# Mutating a nanobody against a RovC-like DNA-binding domain

The target is the RovC-like DNA-binding domain-containing protein from Mesorhizobium, or possibly one domain of it: MKYTDVEPGPQDEVPWSERLTAYDKEHFKTYLRFLDASAADASSEEMAQVILGIDPAEEPVRARKAARSHLDRANWMMMTGYSRK

The starting binder is a 122-residue nanobody: EVQLLESGGGEVQPGGSLRLSCAASGFTVSSYLMSWYRQAPGKQREWVSTILRNGFTGYAESVKGRFTISRDNAKNTLYLQMSSLRAEDTAVYYCAKEEYLSPSSPEPYISWGQGTLVTVKP

Computed backbone of the complex, before any changes:
């Protein structure tokens, strides 16, 4: 995926923790893209295709799960985890 | 026509501050994801900061705590307030309008400004 060319490629399932992870720091721009697309009412399939490069016609279950995993983490970061004071 | 015009770059001492501006025309800045990127000589362009349509801001780890992105919707202008500047912040800084298009257009579009040079003296 073009926007993540300078970072390690995204995983399907986001590592989950109550604290910021190395994956979160390496892919924070990816999370911002998920938040923007979700605010524009993009579907999980659209987000997986555009942001993660997963073809929903070829891999519909993978696309939906990966997008949901990233969007859930992105929302957590926006509401809780990123507010570094 | 979409245009992004950066200004405010210049030379500064380490520890100094600058405010970059990006005057936008052809669209409303608050209706899009807006970002700053930078490119040092010989390096790839790297993400610096983003402000989402709802006002949420995010920063690359290397600038977090030192840079603040903001916008003024009345002036249709994006800002980057930079403080505690270091030699490694020397780069051309670019304003970017980013769109993530619908399923019919899977490639995201990024519109770039011409850039403004920030030089932090050694």
């Amino acid at each position: 995926m073009k926007y993540t060319d300078v970072e390690p490629g995204p995983q399907d399932e986001v590592p989950w923790s109550e604290r910021l992870t190395a994956y979160d720091k390496e892919h924070f721009k990816t999370y911002l893209r998920f938040l923007d697309a979700s605010a524009a009412d993009a579907s999980s399939e659209e987000m997986a295709q555009v942001i993660l490069g997963i073809d929903p016609a070829e891999e519909p279950v993978r696309a939906r799960k990966a997008a949901r995993s990233h969007l859930d983490r992105a929302n957590w970061m926006m509401m809780t985890g990123y507010s570094r004071k | 026509e979409v245009q992004l015009l950066e200004s405010g770059g210049g030379e500064v001492q380490p520890g100094g501050s600058l405010r970059l501006s990006c005057a936008a025309s052809g669209f409303t800045v608050s209706s899009y994801l807006m970002s700053w990127y930078r490119q040092a000589p010989g390096k790839q362009r790297e993400w610096v900061s983003t402000i989402l349509r709802n006002g949420f801001t995010g920063y690359a780890e290397s600038v977090k705590g030192r840079f603040t992105i903001s916008r003024d919707n009345a002036k249709n202008t994006l800002y980057l307030q930079m403080s505690s500047l270091r030699a490694e912040d020397t780069a051309v800084y670019y304003c970017a309008k980013e769109e993530y298009l619908s399923p019919s257009s899977p490639e995201p579009y990024i519109s770039w400004g011409q850039g403004t040079l920030v030089t932090v003296k050694p």

The site is mostly helical. The target offers a nonpolar patch (Phe28, Leu32, Leu35, Met78, Tyr82), a charged stretch (Lys29, Arg33, Asp36), small nonpolar residues (Ala37, Ala42, Val50, Ile51) and an N-terminal loop (Lys2, Tyr3). Numbering is sequential along each chain, not by an antibody scheme, and residues are the binder's unless marked as the target's.

All structures are computed, and each outcome comes from comparing predicted interfaces, not from measurement.

## R53F and F56W

In CDR2, Arg53 forms a salt bridge with target Asp36, and Phe56 rests on target Phe28, Leu32, Met78 and Tyr82. Do R53F and F56W make a better or a worse binder?

A far worse one, by prediction, so the starting design stays. No reliable binding pose emerges. Losing the charge pair or crowding the patch with tryptophan could be responsible.

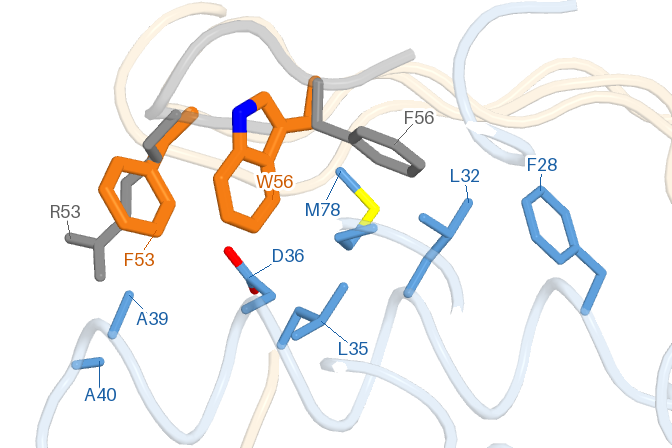
R53F and F56W near target Phe28, Leu32, Asp36 and Met78, with old side chains gray, new ones orange and target residues blue. Throughout, dashed lines are the polar contacts of just the one model drawn; a bond that most other predictions lack is treated as absent in the text.

## L33K and P108F

Leu33 in CDR1 lies against target Asp36, and Pro108 in CDR3 against target Tyr3. If we introduce L33K and P108F, should we expect improvement?

No, expect a decline; neither is kept. Phe108 makes a backbone hydrogen bond with target Tyr3 and reaches target Arg33, Ala37, Val50 and Ile51, while Lys33 stays on target Asp36. However, the pose shifts, and Tyr37 and Glu98 lose their bonds to target Lys29, which may outweigh the added packing.

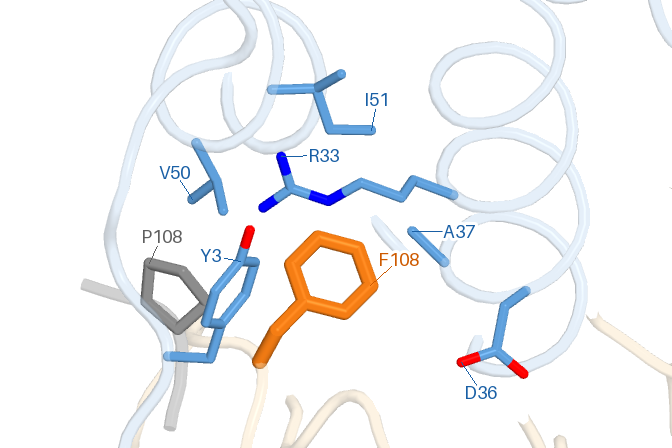
P108F among target Tyr3, Arg33, Ala37, Val50 and Ile51.

## S35F and E107H

Ser35 in CDR1 only grazes target Lys29, as Glu107 in CDR3 does target Lys2. Relative to the running best, would S35F and E107H raise or lower binding?

Lower it sharply, the prediction says, and the pair is dropped. The complex cannot be modelled with confidence. A phenyl ring may be too large for the space serine occupies.

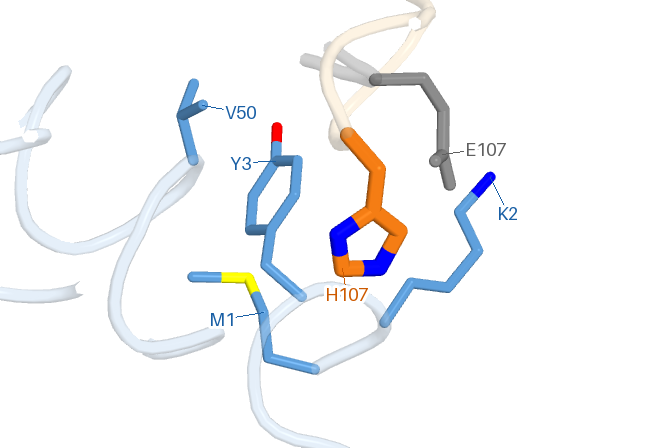
E107H, laid onto the running best's pose, near target Met1, Lys2 and Tyr3.

## S35K and Y100F

Ser35 sits at the edge of target Lys29. Tyr100 in CDR3 contacts target Tyr3, Arg33 and Asp36, hydrogen-bonding to the arginine. Is the candidate with S35K and Y100F worth synthesizing for tighter binding?

No, it is predicted to bind far worse, with no dependable pose. Lysine may be repelled by target Lys29, and phenylalanine lacks tyrosine's hydroxyl, but their effects cannot be separated.

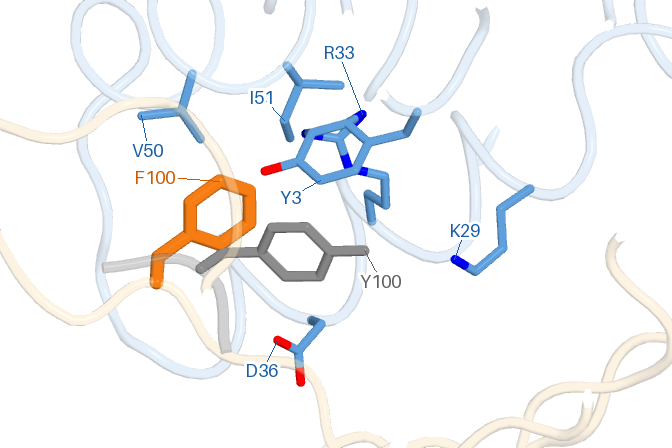
Y100F, overlaid on the running best's pose, beside target Tyr3, Arg33 and Asp36.

## Y100Q and P108F

Tyr100 and Pro108 both lean on target Tyr3, and Tyr100 also bonds to target Arg33. Do Y100Q and P108F compromise recognition?

No, predicted recognition is about the same, and the starting design stays. Gln100 makes no lasting contact, but Phe108 meets target Tyr3, Arg33 and Val50, and Glu98 gains a salt bridge to that arginine. Gains and losses plausibly cancel.

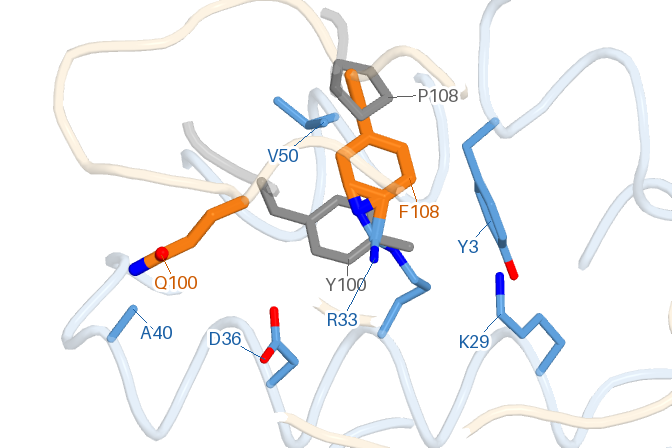
Y100Q and P108F with target Tyr3, Arg33, Asp36 and Val50.

## G58N and Y59R

In CDR2, Gly58 skims target Phe28, Leu32 and Tyr82, and Tyr59 has a backbone hydrogen bond to target Tyr82. Do G58N and Y59R turn this into a better or a worse binder?

A much worse one, as computed, and both are discarded. No convincing complex forms. Glycine may let the loop approach the nonpolar patch more closely than a polar side chain allows.

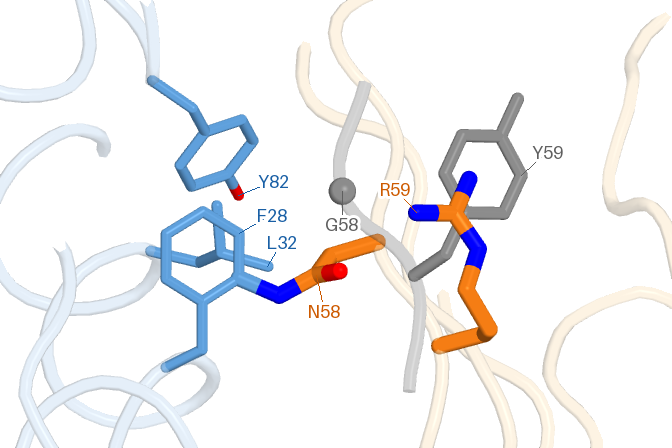
G58N and Y59R beside target Phe28, Leu32 and Tyr82.

## L33I and L101I

Leu33 contacts target Asp36, while Leu101 in CDR3 just brushes target Val50. Should we expect L33I and L101I to improve the binder?

No, a decline is expected, so the leucines stay. Both isoleucines keep those contacts, but Phe56 leaves target Phe28, and Tyr100 and Pro108 leave target Tyr3. Branching nearer the backbone may nudge the loops out of place.

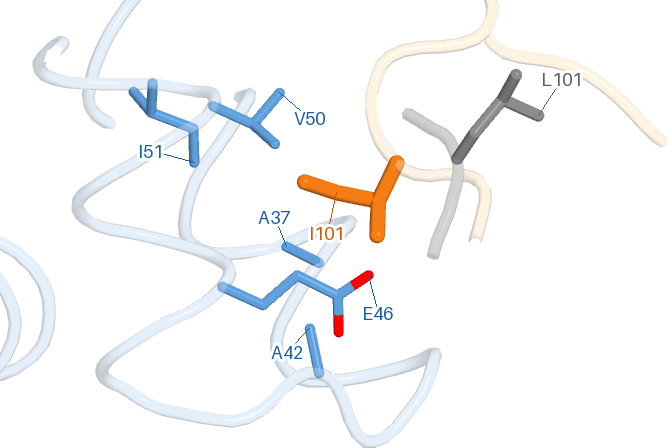
L101I near target Ala42, Glu46 and Val50.

## E107D

Glu107 has only a glancing contact with target Lys2. Would E107D be expected to raise or lower binding?

Neither; predicted binding hardly changes, and glutamate stays. The shorter aspartate has no stable partner, suggesting that this contact matters little. Tyr59 also loses its bond to target Tyr82, and Pro108 its contact with target Tyr3, at no evident cost.

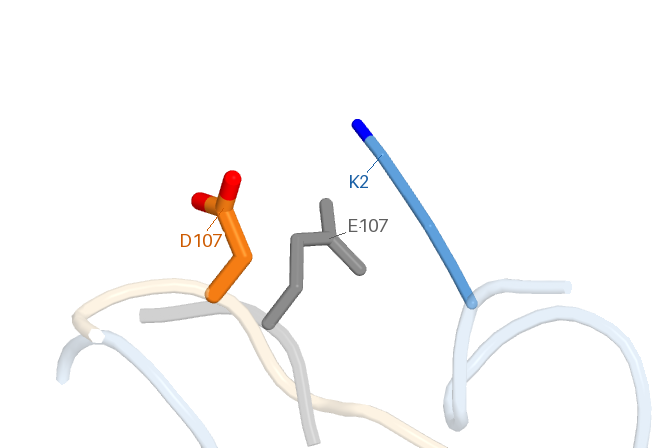
E107D and target Lys2.

## R53K and P106R

Arg53 pairs with target Asp36, and Pro106 in CDR3 lightly touches target Val50. Is the candidate with R53K and P106R worth making if the goal is tighter binding?

Yes, it is predicted to bind better and becomes the running best. Lys53 gives up the salt bridge, and Arg106 only grazes target Gln49 and Val50. Tyr100 trades packing against target Tyr3 and Arg33 for target Ala42. These contacts do not readily explain the gain.

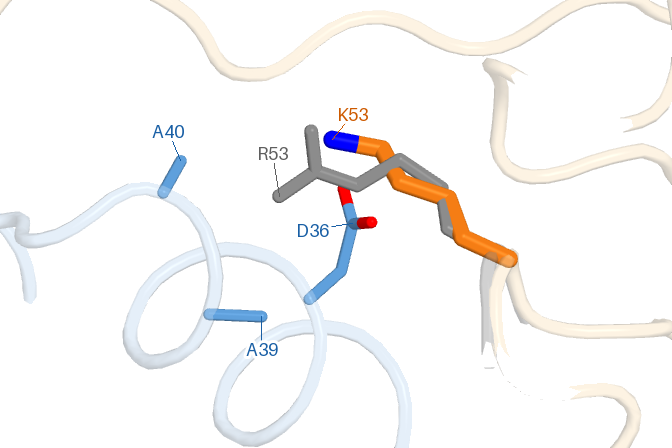
R53K near target Asp36, Ala39 and Ala40.

## S102G and P108I

Ser102 in CDR3 has no consistent target contact, and Pro108 now rests on target Arg33. Do S102G and P108I compromise recognition?

No, predicted recognition improves, and both carry forward. Ile108 touches target Arg33 and Val50, Glu98 gains a salt bridge to that arginine, and Arg106 reaches target Glu46. Isoleucine may fill the space better, though Gly102, still without a partner, could help by loosening the loop.

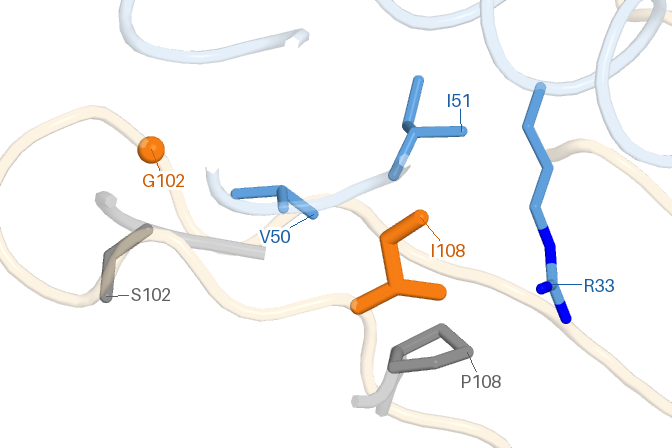
S102G and P108I with target Arg33, Val50 and Ile51.

## Y100T

Tyr100 now lies against target Ala42, Glu46 and Val50, hydrogen-bonding to the glutamate. Does Y100T give a better or a worse binder?

A better one, by prediction, and it becomes the running best. Thr100 settles among target Arg33, Asp36, Ala37 and Ile51 and hydrogen-bonds to the aspartate. Leu101 takes over target Ala42 and Val50, and Tyr59 regains its backbone bond to target Tyr82. A short side chain with a hydroxyl seems to fit close to the helix while freeing nonpolar surface for its neighbour.

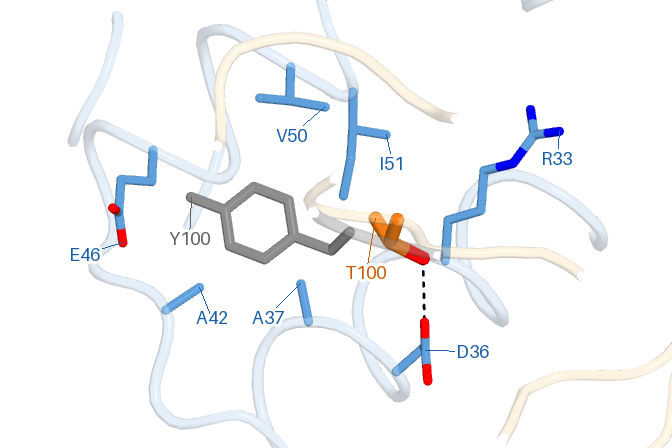
Y100T among target Arg33, Asp36, Ala37, Glu46 and Ile51.

## L33F and R106I

Leu33 sits against target Asp36, and Arg106 skims target Gln49 and Val50. If we introduce L33F and R106I, should the binder improve?

No, expect a steep decline; neither is adopted. The candidate has no trustworthy pose. An aromatic ring at 33 may crowd the target helix, although losing the arginine could also matter.

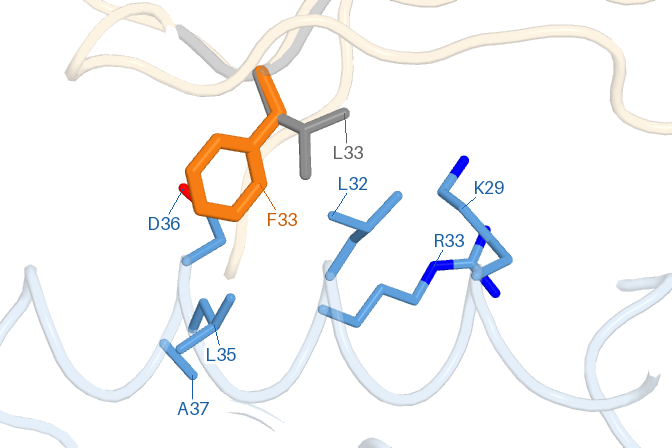
L33F, placed on the running best's pose, beside target Leu32, Arg33 and Asp36.

## F56I and S105A

Phe56 spans target Phe28, Leu32, Met78 and Tyr82, while Ser105 in CDR3 brushes target Glu46 and Val50. Would F56I and S105A raise or lower binding?

Lower it greatly, as modelled, so both are rejected. Ile56 retains only target Met78, and Ala105 grazes target Val50. Leu52 loses target Leu35, and the bonds from Tyr37 to target Arg33 and Tyr59 to target Tyr82 disappear, despite some new packing elsewhere. Isoleucine probably cannot cover the patch as a broad ring does.

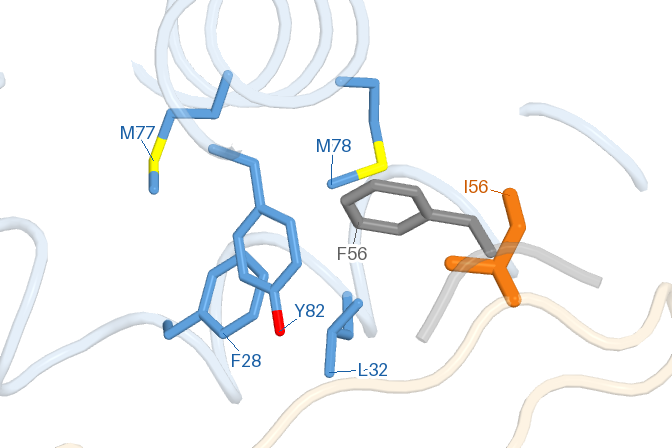
F56I with target Phe28, Leu32, Met78 and Tyr82.

## Y59I and I108Y

Tyr59 has its backbone bond to target Tyr82, and Ile108 leans on target Arg33. Is the candidate with Y59I and I108Y worth synthesizing for tighter binding?

Probably not; predicted binding looks unchanged, and the running best stands. Ile59 only skims target Phe28 and Tyr82, Tyr108 keeps the arginine contact, and Glu107 loses a salt bridge to target Lys2. Both mutated positions appear fairly tolerant.

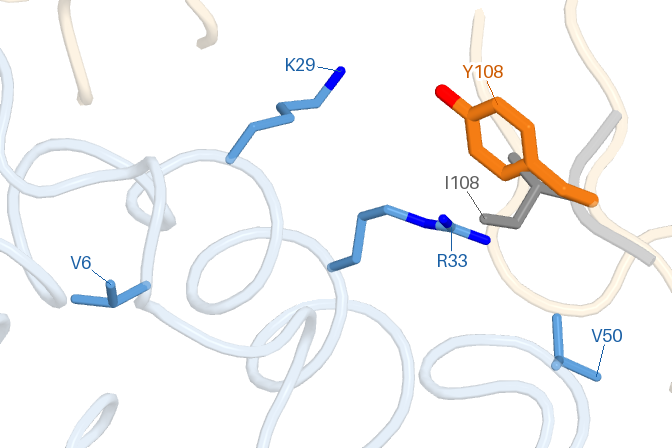
I108Y near target Lys29, Arg33 and Val50.

## G58E and L101N

Gly58 lies just against target Phe28, Leu32 and Tyr82, and Leu101 covers target Ala42 and Val50. Do G58E and L101N compromise recognition?

Yes, predicted recognition suffers severely, and neither is kept. No reliable pose is found. Each mutation brings a polar group to a nonpolar surface, where it would likely shed water without gaining a partner.

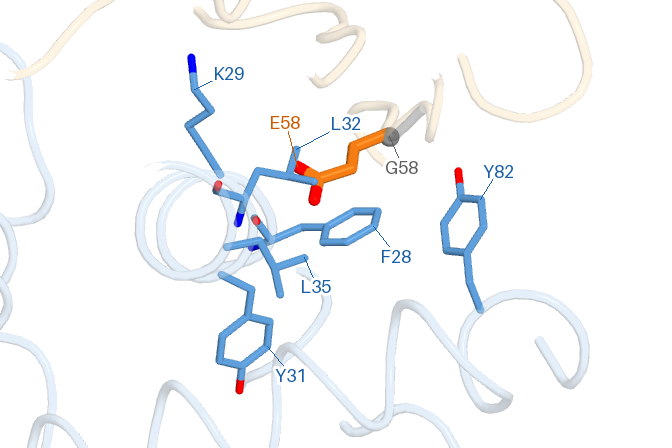
G58E, laid onto the running best's pose, near target Phe28, Leu32 and Tyr82.

## L52V

Leu52 in CDR2 touches target Leu32 and Leu35. Does L52V make the binder better or worse?

Worse, by prediction, so leucine stays. Val52 keeps target Leu32 but misses target Leu35, and the links from Tyr59 to target Tyr82 and Glu107 to target Lys2 also go. Valine is still nonpolar but a carbon shorter, which suggests that reach matters here.

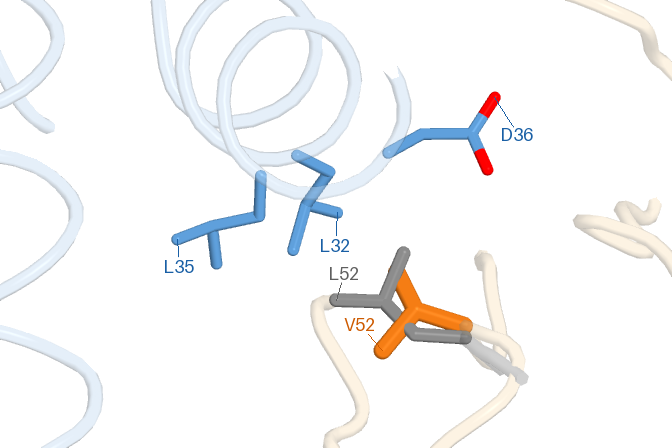
L52V beside target Leu32, Leu35 and Asp36.

## E107W

In the running best, Glu107 forms a salt bridge with target Lys2. Should we expect E107W to improve the binder?

No, expect no meaningful change; glutamate remains. Trp107 merely brushes target Val50, while Thr50 gains a hydrogen bond to target Lys29 and Thr100 a backbone one to target Asp36. These may compensate, or the salt bridge may be worth little, which would also fit E107D.

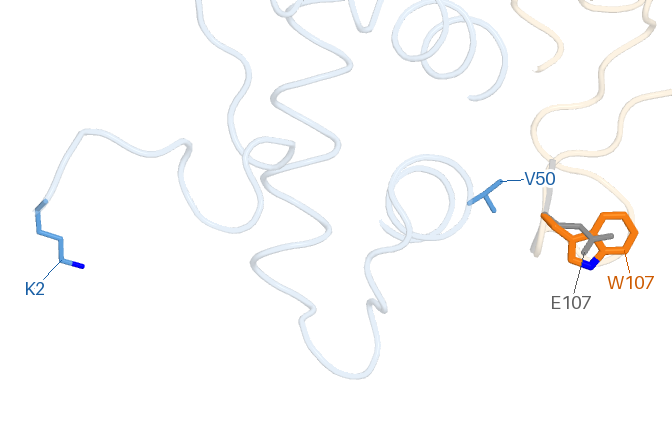
E107W with target Lys2 and Val50.

## T100Y and I108P

Thr100 nestles against target Arg33, Ala37 and Ile51 and bonds to target Asp36, while Ile108 contacts target Arg33. Would T100Y and I108P, restoring the starting residues, raise or lower binding?

Lower it, according to the prediction, so neither is adopted. Tyr100 moves to target Ala37, Ala42, Glu46 and Val50, Leu101 loses target Ala42, and Pro108 has no lasting contact. This supports the idea that tyrosine competes with Leu101 for surface.

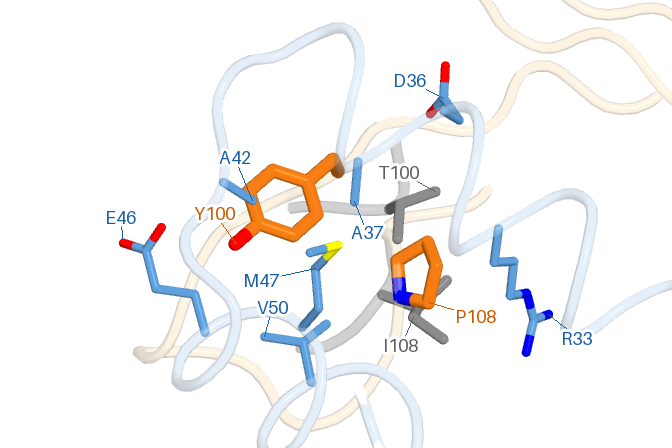
T100Y and I108P among target Arg33, Asp36, Ala42, Glu46 and Val50.

## L33I and L52M

Leu33 meets target Asp36, and Leu52 meets target Leu32 and Leu35. Is the candidate with L33I and L52M worth making for tighter binding?

No, it is expected to bind far worse and is set aside. It yields no confident complex to inspect. Both mutations preserve nonpolar character, so side-chain shape probably matters at one or both positions.

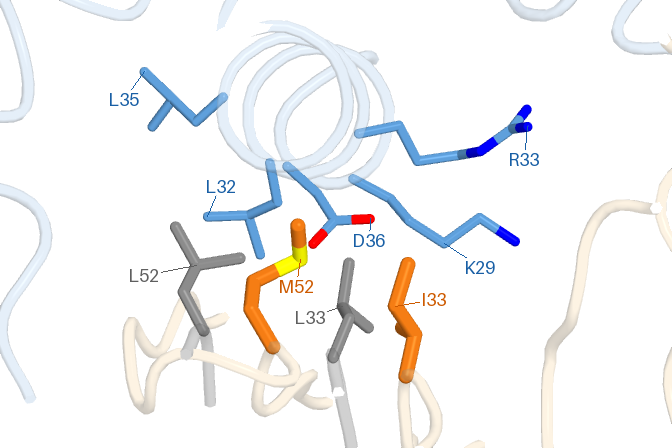
L33I and L52M, overlaid on the running best's pose, near target Leu32, Leu35 and Asp36.

## The design with R53K, Y100T, S102G, P106R and P108I

The overall best has a confidently modelled interface and is predicted to bind far better than the start: EVQLLESGGGEVQPGGSLRLSCAASGFTVSSYLMSWYRQAPGKQREWVSTILKNGFTGYAESVKGRFTISRDNAKNTLYLQMSSLRAEDTAVYYCAKEETLGPSSREIYISWGQGTLVTVKP

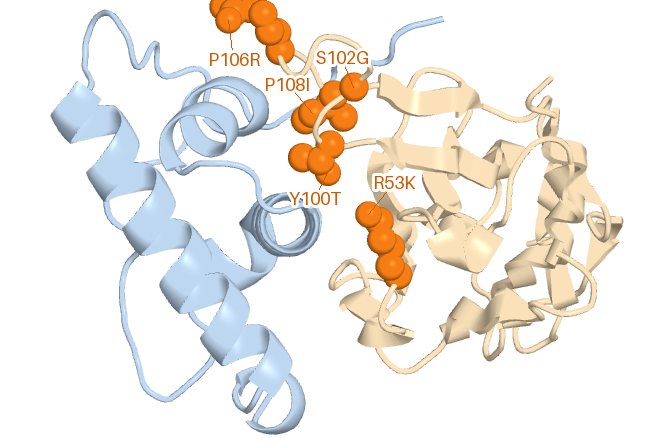
The whole final complex, with the target pale blue, the binder pale orange and side chains that differ from the start as orange spheres.

## What this target wants from a binder

The predictions favor close nonpolar cover of the patch around target Phe28 and Leu32, supplied by framework Trp47, a phenyl ring at 56 and leucine's reach at 52, with glycine at 58. Target Lys29 and Arg33 take polar partners: Glu98 forms salt bridges and Tyr37 hydrogen bonds with both, while the small Ser35 bonds to the lysine.

In CDR3, they favor threonine at 100, the only gain traced to a single mutation. It bonds to target Asp36 and leaves target Ala42 and Val50 to Leu101. A sizeable hydrophobic or aromatic residue at 108 appears to suit target Arg33. Salt bridges from 53 and 107 seem dispensable.

The predictions disfavor shortening Leu52. On the weaker evidence of paired mutations, they also argue against replacing Leu33 or Phe56, adding bulk at 35, and placing polar side chains at 58 or 101.